# Reshaping a nanobody's interface with CheW

The starting design is a 116-residue nanobody that sits against CheW, a bacterial chemotaxis adaptor, using both its binding loops (CDRs) and its framework.

Target: MQLCTFKLGDYFFGVDVEKVQEVIRHQEMTRIPLAKKEIRGLINLRGQIVTAVDLRLLLGLSKFSDSDEPMNIIICDDDGAVSFQVDEIGDVLDVDESSFEYPPETLKGIARELIQGAYKLTDRLLLVLDADKAVEVTA

Starting design: QLQLVESGGGLVQAGGSLRLSCTASGSIYLMGWFRQGPGKEREFVAVINLEDGSTYYVDSVKGRFTISRDNAKNTLYLQMNSLKSEDTAVYYCAAIGVSRPLRFYWGKGTRVTVSS

Predicted starting complex, target first:
């Protein structure tokens, strides 16, 4: 299984590379007053309007500030595309299925619903984001 | 899938009025209007939060434009008064549905042209 990897603060994540349309650098956004806090704005990607989502905030971490220039992971499904904004993009990794672990029972809230599990790497834990659940989050 | 259908655009003289409508095909949390003038980026105009009724307008239209809704018809209106040439744009209805609150859905747009 190949994962597109990224960082959110001190955490290391991966998402199924087959769910990723593309990865792009910081883009100018149109603000949307009164939208939920997780929505940072709208990105015009070659005529395609894509909602930019603060993935830190979605997972219960400290949100991006207006001065931050996060990277964008464009996730695509049948209803279109959503940008998840992240701190840094890492390499695409092949993971050993035998090292997979389900989420710990101490993980709670929306983060537990959006994290499929983890792979134990030599020097760190790689958390797996469920792309399908992330784009379908309900309150 | 939310589907949004706009109507009410047209040609109007400066100082005149138009009323735009947008009918939605689902449960809506946030609904509003954006516009794109010639050679410009799409910009926010007005929005209403359908859970609490709060509204927000861009400063350039405040006092001239009024957003309102008809819950029975699932329809949003934009009453545009005292129109100016700089209001000329394609106006887009946009909405966020209750079931997928991270996604914005868009209508096809309706053209408003304000002649001097």

Numbering is sequential along each chain rather than by an antibody scheme. Binder L30, F44, V47 and Y56 gather around the CheW loop containing P33 and L34, while binder F34, F104 and W106 cover CheW L42 on a strand. CDR3 also places L102 against a hydrophobic patch and two arginines near acidic CheW D77, D79 and E136.

All structures here, and all gains, losses and neutral effects, are computed rather than measured. Each mutant is built on, and compared with, the current lead, the best design so far. Swaps are always in the binder.

## F104L

Q: In CDR3, F104 lies against CheW I32 and L42, and its backbone hydrogen-bonds to CheW T51. Does F104L weaken the interaction?

A: No, the predicted interaction tightens, and this mutant becomes the current lead. Leucine retains only CheW L42, while the bond to CheW T51 passes to binder L102. Binder E41 gains a hydrogen bond to CheW N44, and binder R42 meets CheW I49. A smaller side chain may let the loop settle better.

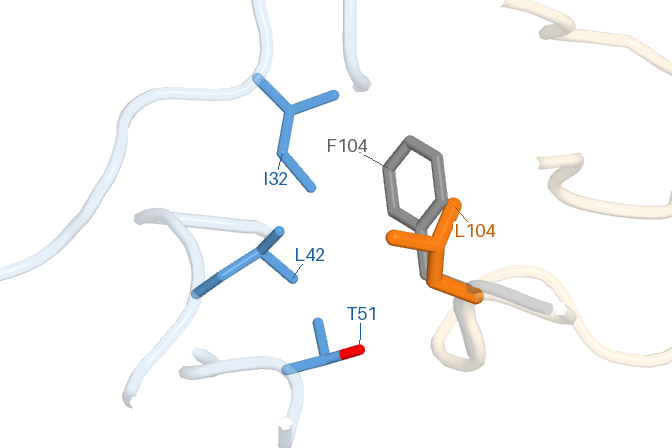
F104L beside CheW I32, L42 and T51, with the old side chain gray, the new one orange and target residues blue. Here and below, any dashes link polar atoms that lie close in one sampled model; the text goes by what most predictions agree on, which may be fewer bonds.

## L102A

Q: L102 in CDR3 touches CheW V53 and L58, with its backbone bonded to CheW T51. Briefly: L102A and binding?

A: The swap impairs predicted binding, so leucine stays. Alanine touches only CheW V135, and binder Q1 and R42 also lose contacts. In this version of the loop, it seems to surrender packing and a hydrogen bond for too little in return.

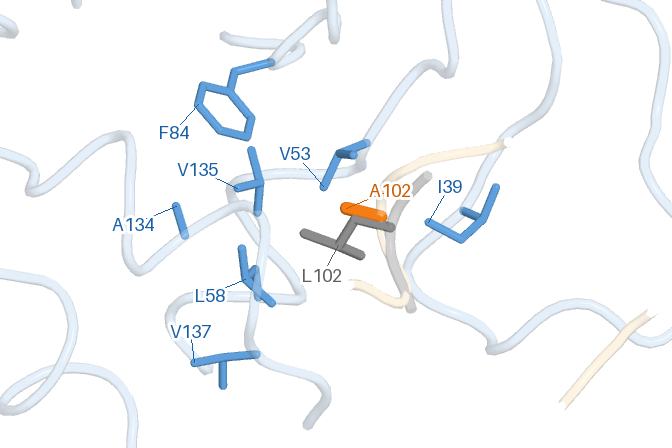
L102A with CheW V53, L58 and V135.

## R100G

Q: R100 in CDR3 forms salt bridges with CheW D79 and E136. How does R100G alter the way the binder recognises the target?

A: Modelled recognition worsens, and arginine stays. Glycine only grazes CheW E136, V137 and T138, and binder P101 and L102 lose contacts too. Lost charge pairing and a more flexible backbone are both plausible causes.

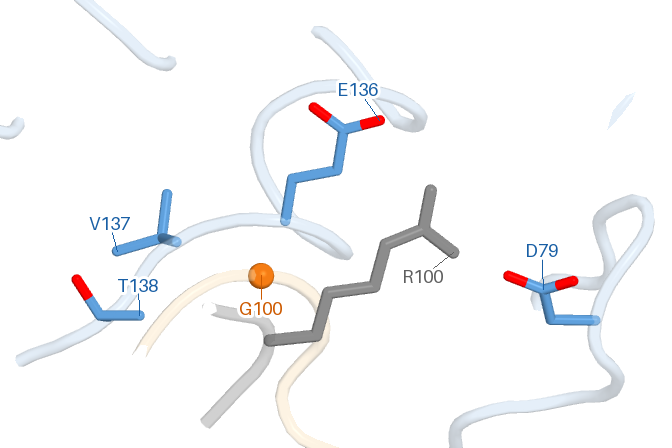
R100G with CheW D79, E136, V137 and T138.

## Y29D/S99N

Q: Y29 in CDR1 rests on CheW K36 and hydrogen-bonds to its backbone, while S99 in CDR3 brushes CheW E136. Does Y29D/S99N weaken the interaction?

A: No, the computed interaction is essentially unaffected, and neither swap is kept. D29 hardly reaches CheW K36, and N99 remains peripheral. Attraction between aspartate and lysine might offset the lost tyrosine contacts, though the two swaps cannot be separated.

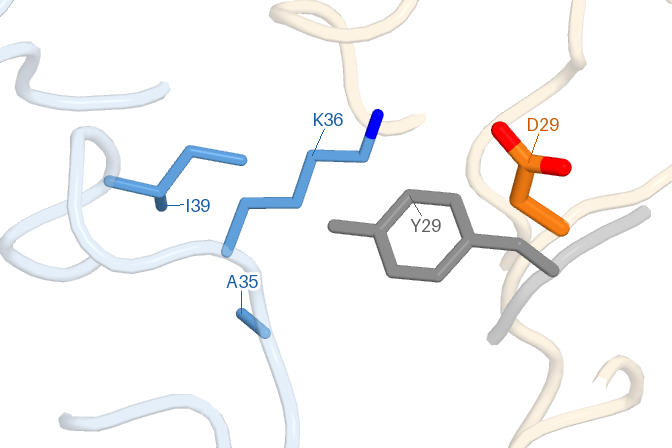
Y29D with CheW A35, K36 and I39.

## S99R/L104K

Q: Within CDR3, S99 skims CheW E136 and L104 leans on CheW L42. Briefly: S99R/L104K and binding?

A: The pair greatly impairs predicted binding and is dropped. The binder can no longer be placed reliably, so its new contacts are unknown. Burying lysine's charge against a hydrophobic surface is a likely cost, but the arginine may contribute.

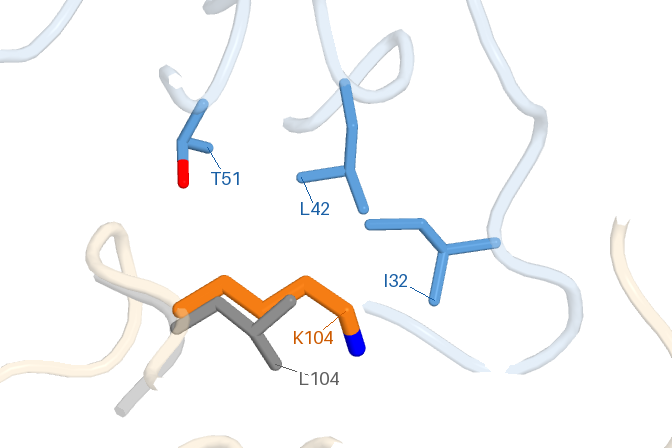
L104K with CheW I32, L42 and T51.

## R103F/L104V

Q: R103 in CDR3 forms a salt bridge with CheW D77 and lies along CheW D79, V82 and V135. Its neighbour L104 touches CheW L42. How does R103F/L104V alter recognition?

A: Predicted recognition improves, and both swaps enter the current lead. F103 touches the same residues without the salt bridge, V104 retains CheW L42, and binder R42 leaves CheW I49. An aromatic ring may suit the target's valines better than arginine does, but the gain belongs to the pair.

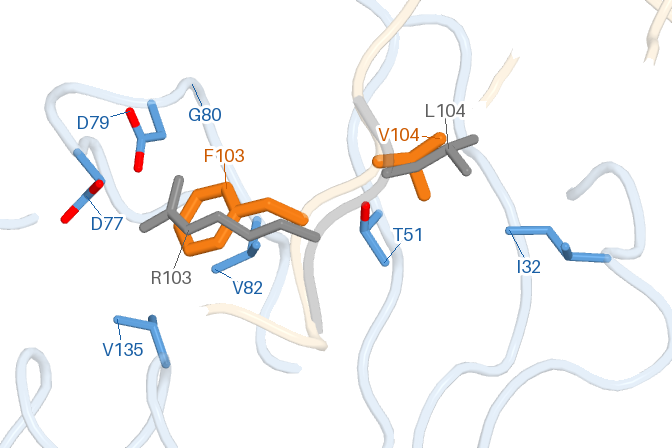
R103F/L104V with CheW T51, D77, D79, V82 and V135.

## V47L

Q: V47, at the edge of CDR2, sits against CheW P33 and L34. Does V47L weaken the interaction?

A: No, the modelled interaction is about the same, and valine stays. Leucine shifts to CheW I32 and P33, and binder F44 picks up CheW R31. This looks like an even exchange of packing.

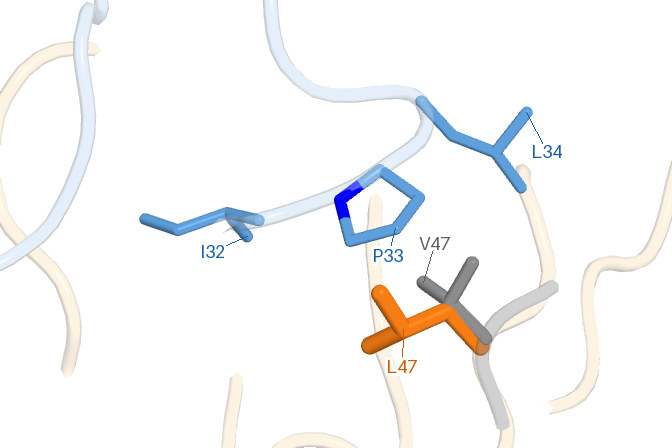
V47L with CheW I32, P33 and L34.

## V47W/L102F

Q: Binder V47 touches CheW P33 and L34. Binder L102 meets CheW V53, L58 and V135 and bonds to CheW T51. Briefly: V47W/L102F and binding?

A: Predicted binding is impaired, and neither swap is kept. W47 touches only CheW I32. F102 keeps leucine's contacts and adds CheW E38, I39 and V82, but binder W106 loses CheW L42. The combined bulk may displace other parts of the interface.

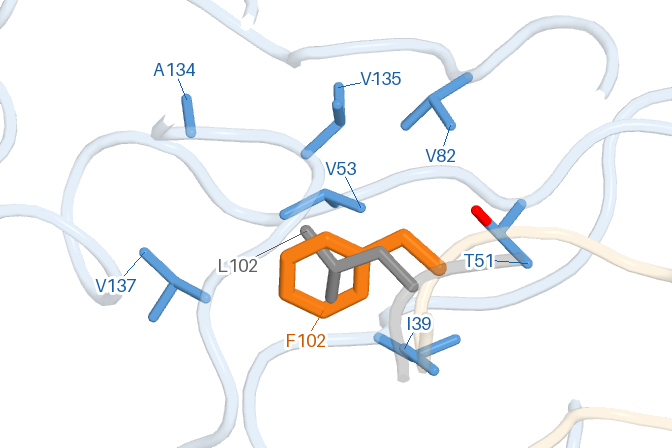
L102F with CheW I39, T51, V53, V82 and V135.

## Y56Q

Q: Y56, at the far end of CDR2, covers CheW R31, P33 and L34. How does Y56Q alter recognition?

A: Computed recognition is essentially unchanged, so the current lead stands. Glutamine loses CheW R31 but holds CheW P33 and L34. Its flat, polar amide may be an adequate substitute for tyrosine here.

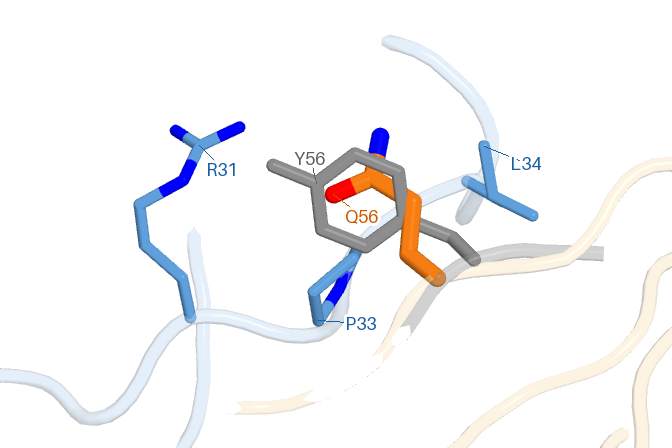
Y56Q with CheW R31, P33 and L34.

## Y56L

Q: Binder Y56 again starts against CheW R31, P33 and L34. Does Y56L weaken the interaction?

A: Yes, it weakens the predicted interaction, and tyrosine stays. Leucine touches CheW P33 and L34 just as glutamine does, so the contacts do not explain the difference. Perhaps the position favors a polar tip, which tyrosine and glutamine share.

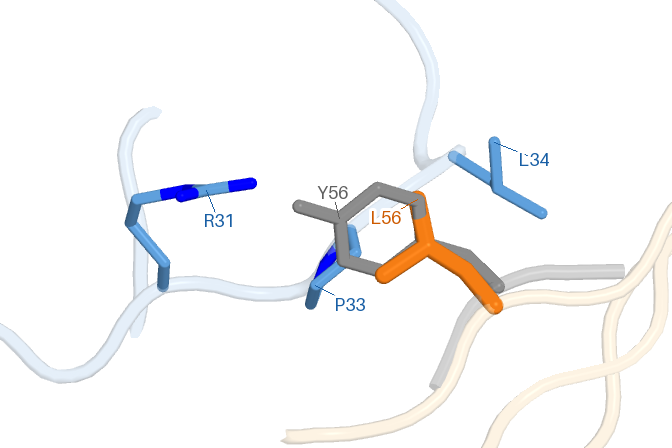
Y56L with CheW R31, P33 and L34.

## F103Y

Q: F103 in CDR3 nestles among CheW D77, D79, V82 and V135. Briefly: F103Y and binding?

A: No appreciable effect is predicted, and phenylalanine stays. Tyrosine hydrogen-bonds to CheW D77 and adds CheW G80 and A81. However, binder R100 loses its salt bridge to CheW E136, and binder Y105 its hydrogen bond to CheW D79. The gains and losses appear to cancel.

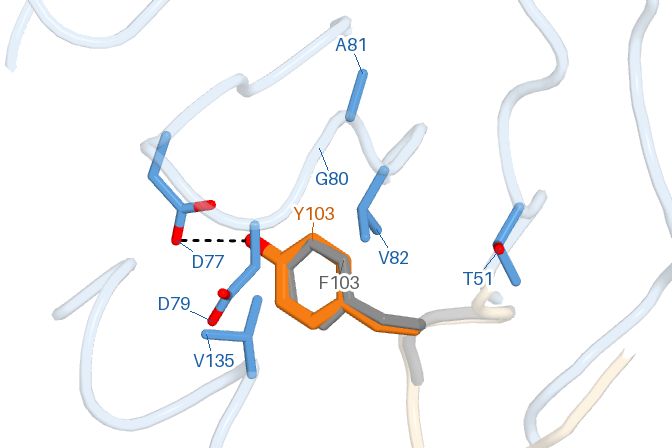
F103Y with CheW D77, D79, G80, A81, V82 and V135.

## V47W

Q: Beside CDR2, V47 still rests on CheW P33 and L34. How does V47W alone alter recognition?

A: Modelled recognition worsens, and valine stays. Tryptophan trades those partners for CheW I32, although binder Y29, N49 and S54 gain contacts with CheW L34. Since leucine is tolerated, the indole ring is probably too large. This swap could account for the V47W/L102F result, leaving the effect of L102F unresolved.

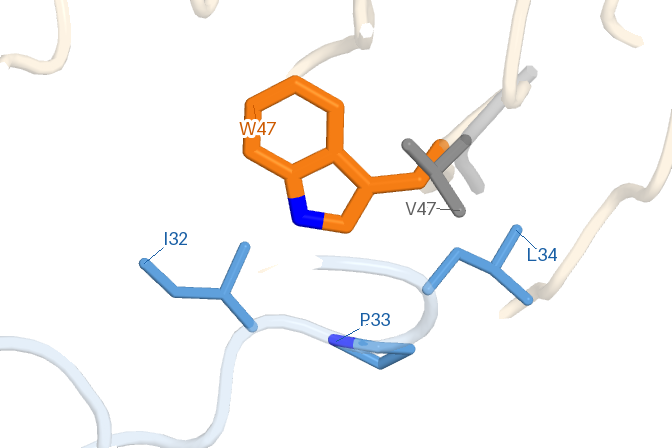
V47W with CheW I32, P33 and L34.

## L102A alongside F103 and V104

Q: Binder L102, now followed by F103 and V104, touches CheW V53, L58 and V135 and bonds to CheW T51. Does L102A weaken the interaction here?

A: No, the predicted interaction tightens, and this mutant becomes the current lead. Alanine keeps the bond to CheW T51, fits against CheW V82 and V135, and adds a backbone-to-backbone hydrogen bond with the latter. Binder V104 also bonds to CheW T51, and binder E51 forms a salt bridge with CheW K36. CheW E136 loses its bridge to binder R100 but meets binder P101.

With its new neighbours, the small side chain probably lets the backbone approach more closely. A swap that loses in one setting can therefore win in another.

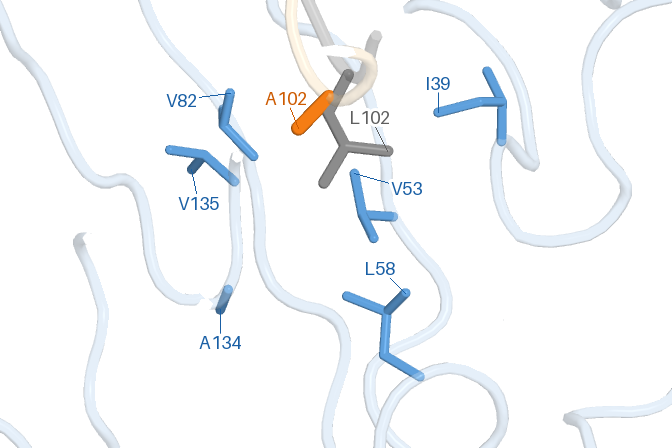
L102A with CheW V53, L58, V82 and V135.

## Y29F/S99R

Q: Y29 in CDR1 lies on CheW K36 and bonds to its backbone, while S99 in CDR3 grazes CheW V135 and E136. Briefly: Y29F/S99R and binding?

A: The pair impairs computed binding and is dropped. F29 keeps the packing but has no hydroxyl for the bond, and R99 remains peripheral. Despite new framework contacts, binder E51 loses its salt bridge and binder A102 its bond to CheW V135. These polar losses may explain the decline, but neither swap can be singled out.

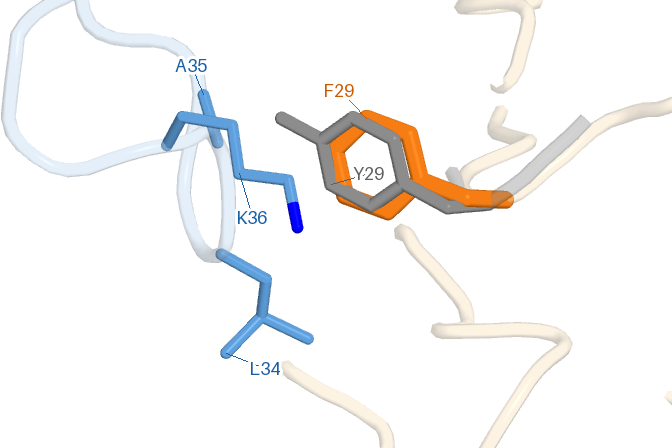
Y29F with CheW L34, A35 and K36.

## Y105M

Q: Y105, at the end of CDR3, rests on CheW D79 and hydrogen-bonds to it. How does Y105M alter recognition?

A: Predicted recognition worsens sharply, so tyrosine stays. Methionine scarcely reaches CheW D79, binder A102 loses its bond to CheW V135, and binder V104 leaves CheW L42. Tyrosine seems to brace the whole loop through a hydrogen bond that methionine's side chain cannot donate.

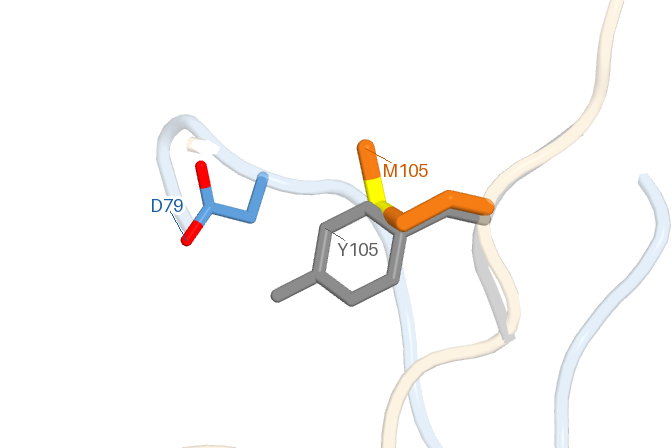
Y105M with CheW D79.

## N49V

Q: N49 in CDR2 makes only glancing contact with CheW L34. Does N49V weaken the interaction?

A: Yes, it greatly weakens the modelled interaction, and asparagine stays. Valine settles against CheW L34 and binder Y29 bonds to that residue's backbone, but binder E51 loses its salt bridge to CheW K36 and binder A102 leaves CheW V82. Asparagine may help shape CDR2, though the contacts do not fully explain so large a loss.

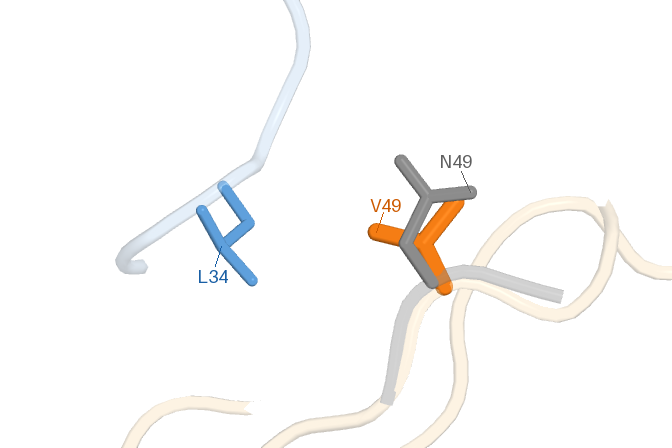
N49V with CheW L34.

## T55Y

Q: T55 in CDR2 lies just within reach of CheW L34. Briefly: T55Y and binding?

A: Essentially no effect is predicted, and threonine stays. Tyrosine makes equally little contact, suggesting that its extra bulk points away from the interface.

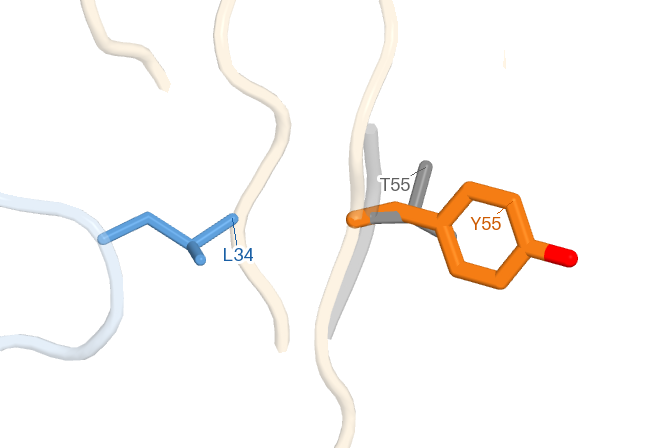
T55Y with CheW L34.

## Y56M

Q: In the current lead, Y56 covers CheW P33 and L34. How does Y56M alter recognition?

A: Computed recognition worsens, and tyrosine stays. Methionine keeps those partners, and binder F34 and R42 gain contacts. However, binder A102 loses its bond to CheW V135, and binder V104 its hold on CheW L42 and T51. As with leucine, a nonpolar replacement seems a poor match for this position.

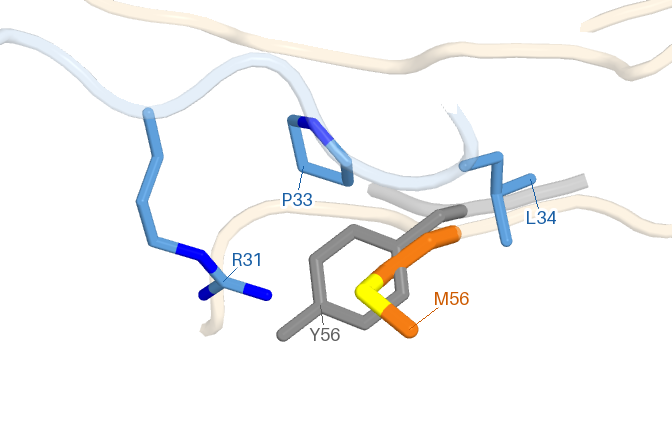
Y56M with CheW R31, P33 and L34.

## L102A/R103F/F104V

The best design overall differs from the start by L102A/R103F/F104V. Its predicted binding is far better than that of the starting design, and its interface is modelled with confidence.

Final design: QLQLVESGGGLVQAGGSLRLSCTASGSIYLMGWFRQGPGKEREFVAVINLEDGSTYYVDSVKGRFTISRDNAKNTLYLQMNSLKSEDTAVYYCAAIGVSRPAFVYWGKGTRVTVSS

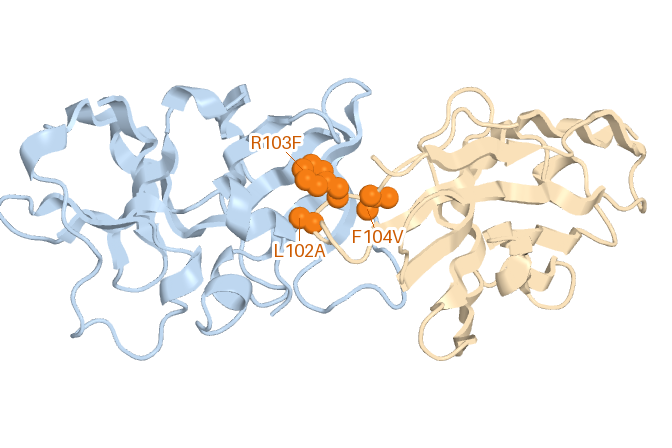
The final complex, with CheW pale blue, the binder pale orange and the side chains changed by L102A/R103F/F104V as orange spheres.

## What CheW wants from a binder

The predictions favor a CDR3 that lays its backbone against CheW T51 and V135. In the binder, this goes with an aromatic ring at 103 against CheW V82 and V135, a modest aliphatic side chain at 104 on CheW L42, and alanine at 102. That alanine is favored beside F103 and V104, but not beside R103 and L104. Binder R100 and Y105 supply a positive charge and a hydrogen-bond donor for the acidic loop around CheW D79.

Around CheW P33 and L34, the predictions favor valine or leucine at binder position 47, asparagine at 49, and tyrosine or glutamine at 56. Binder F34 and W106 cover CheW L42, while binder Y29 and E51 engage CheW K36. Binder position 55 tolerates a larger side chain without benefit.

The predictions argue against tryptophan at binder position 47, valine at 49, leucine or methionine at 56, glycine at 100 and methionine at 105, as well as the pairs S99R/L104K and Y29F/S99R. Extra local packing appears to be worth little when it costs hydrogen bonds or salt bridges elsewhere in the interface.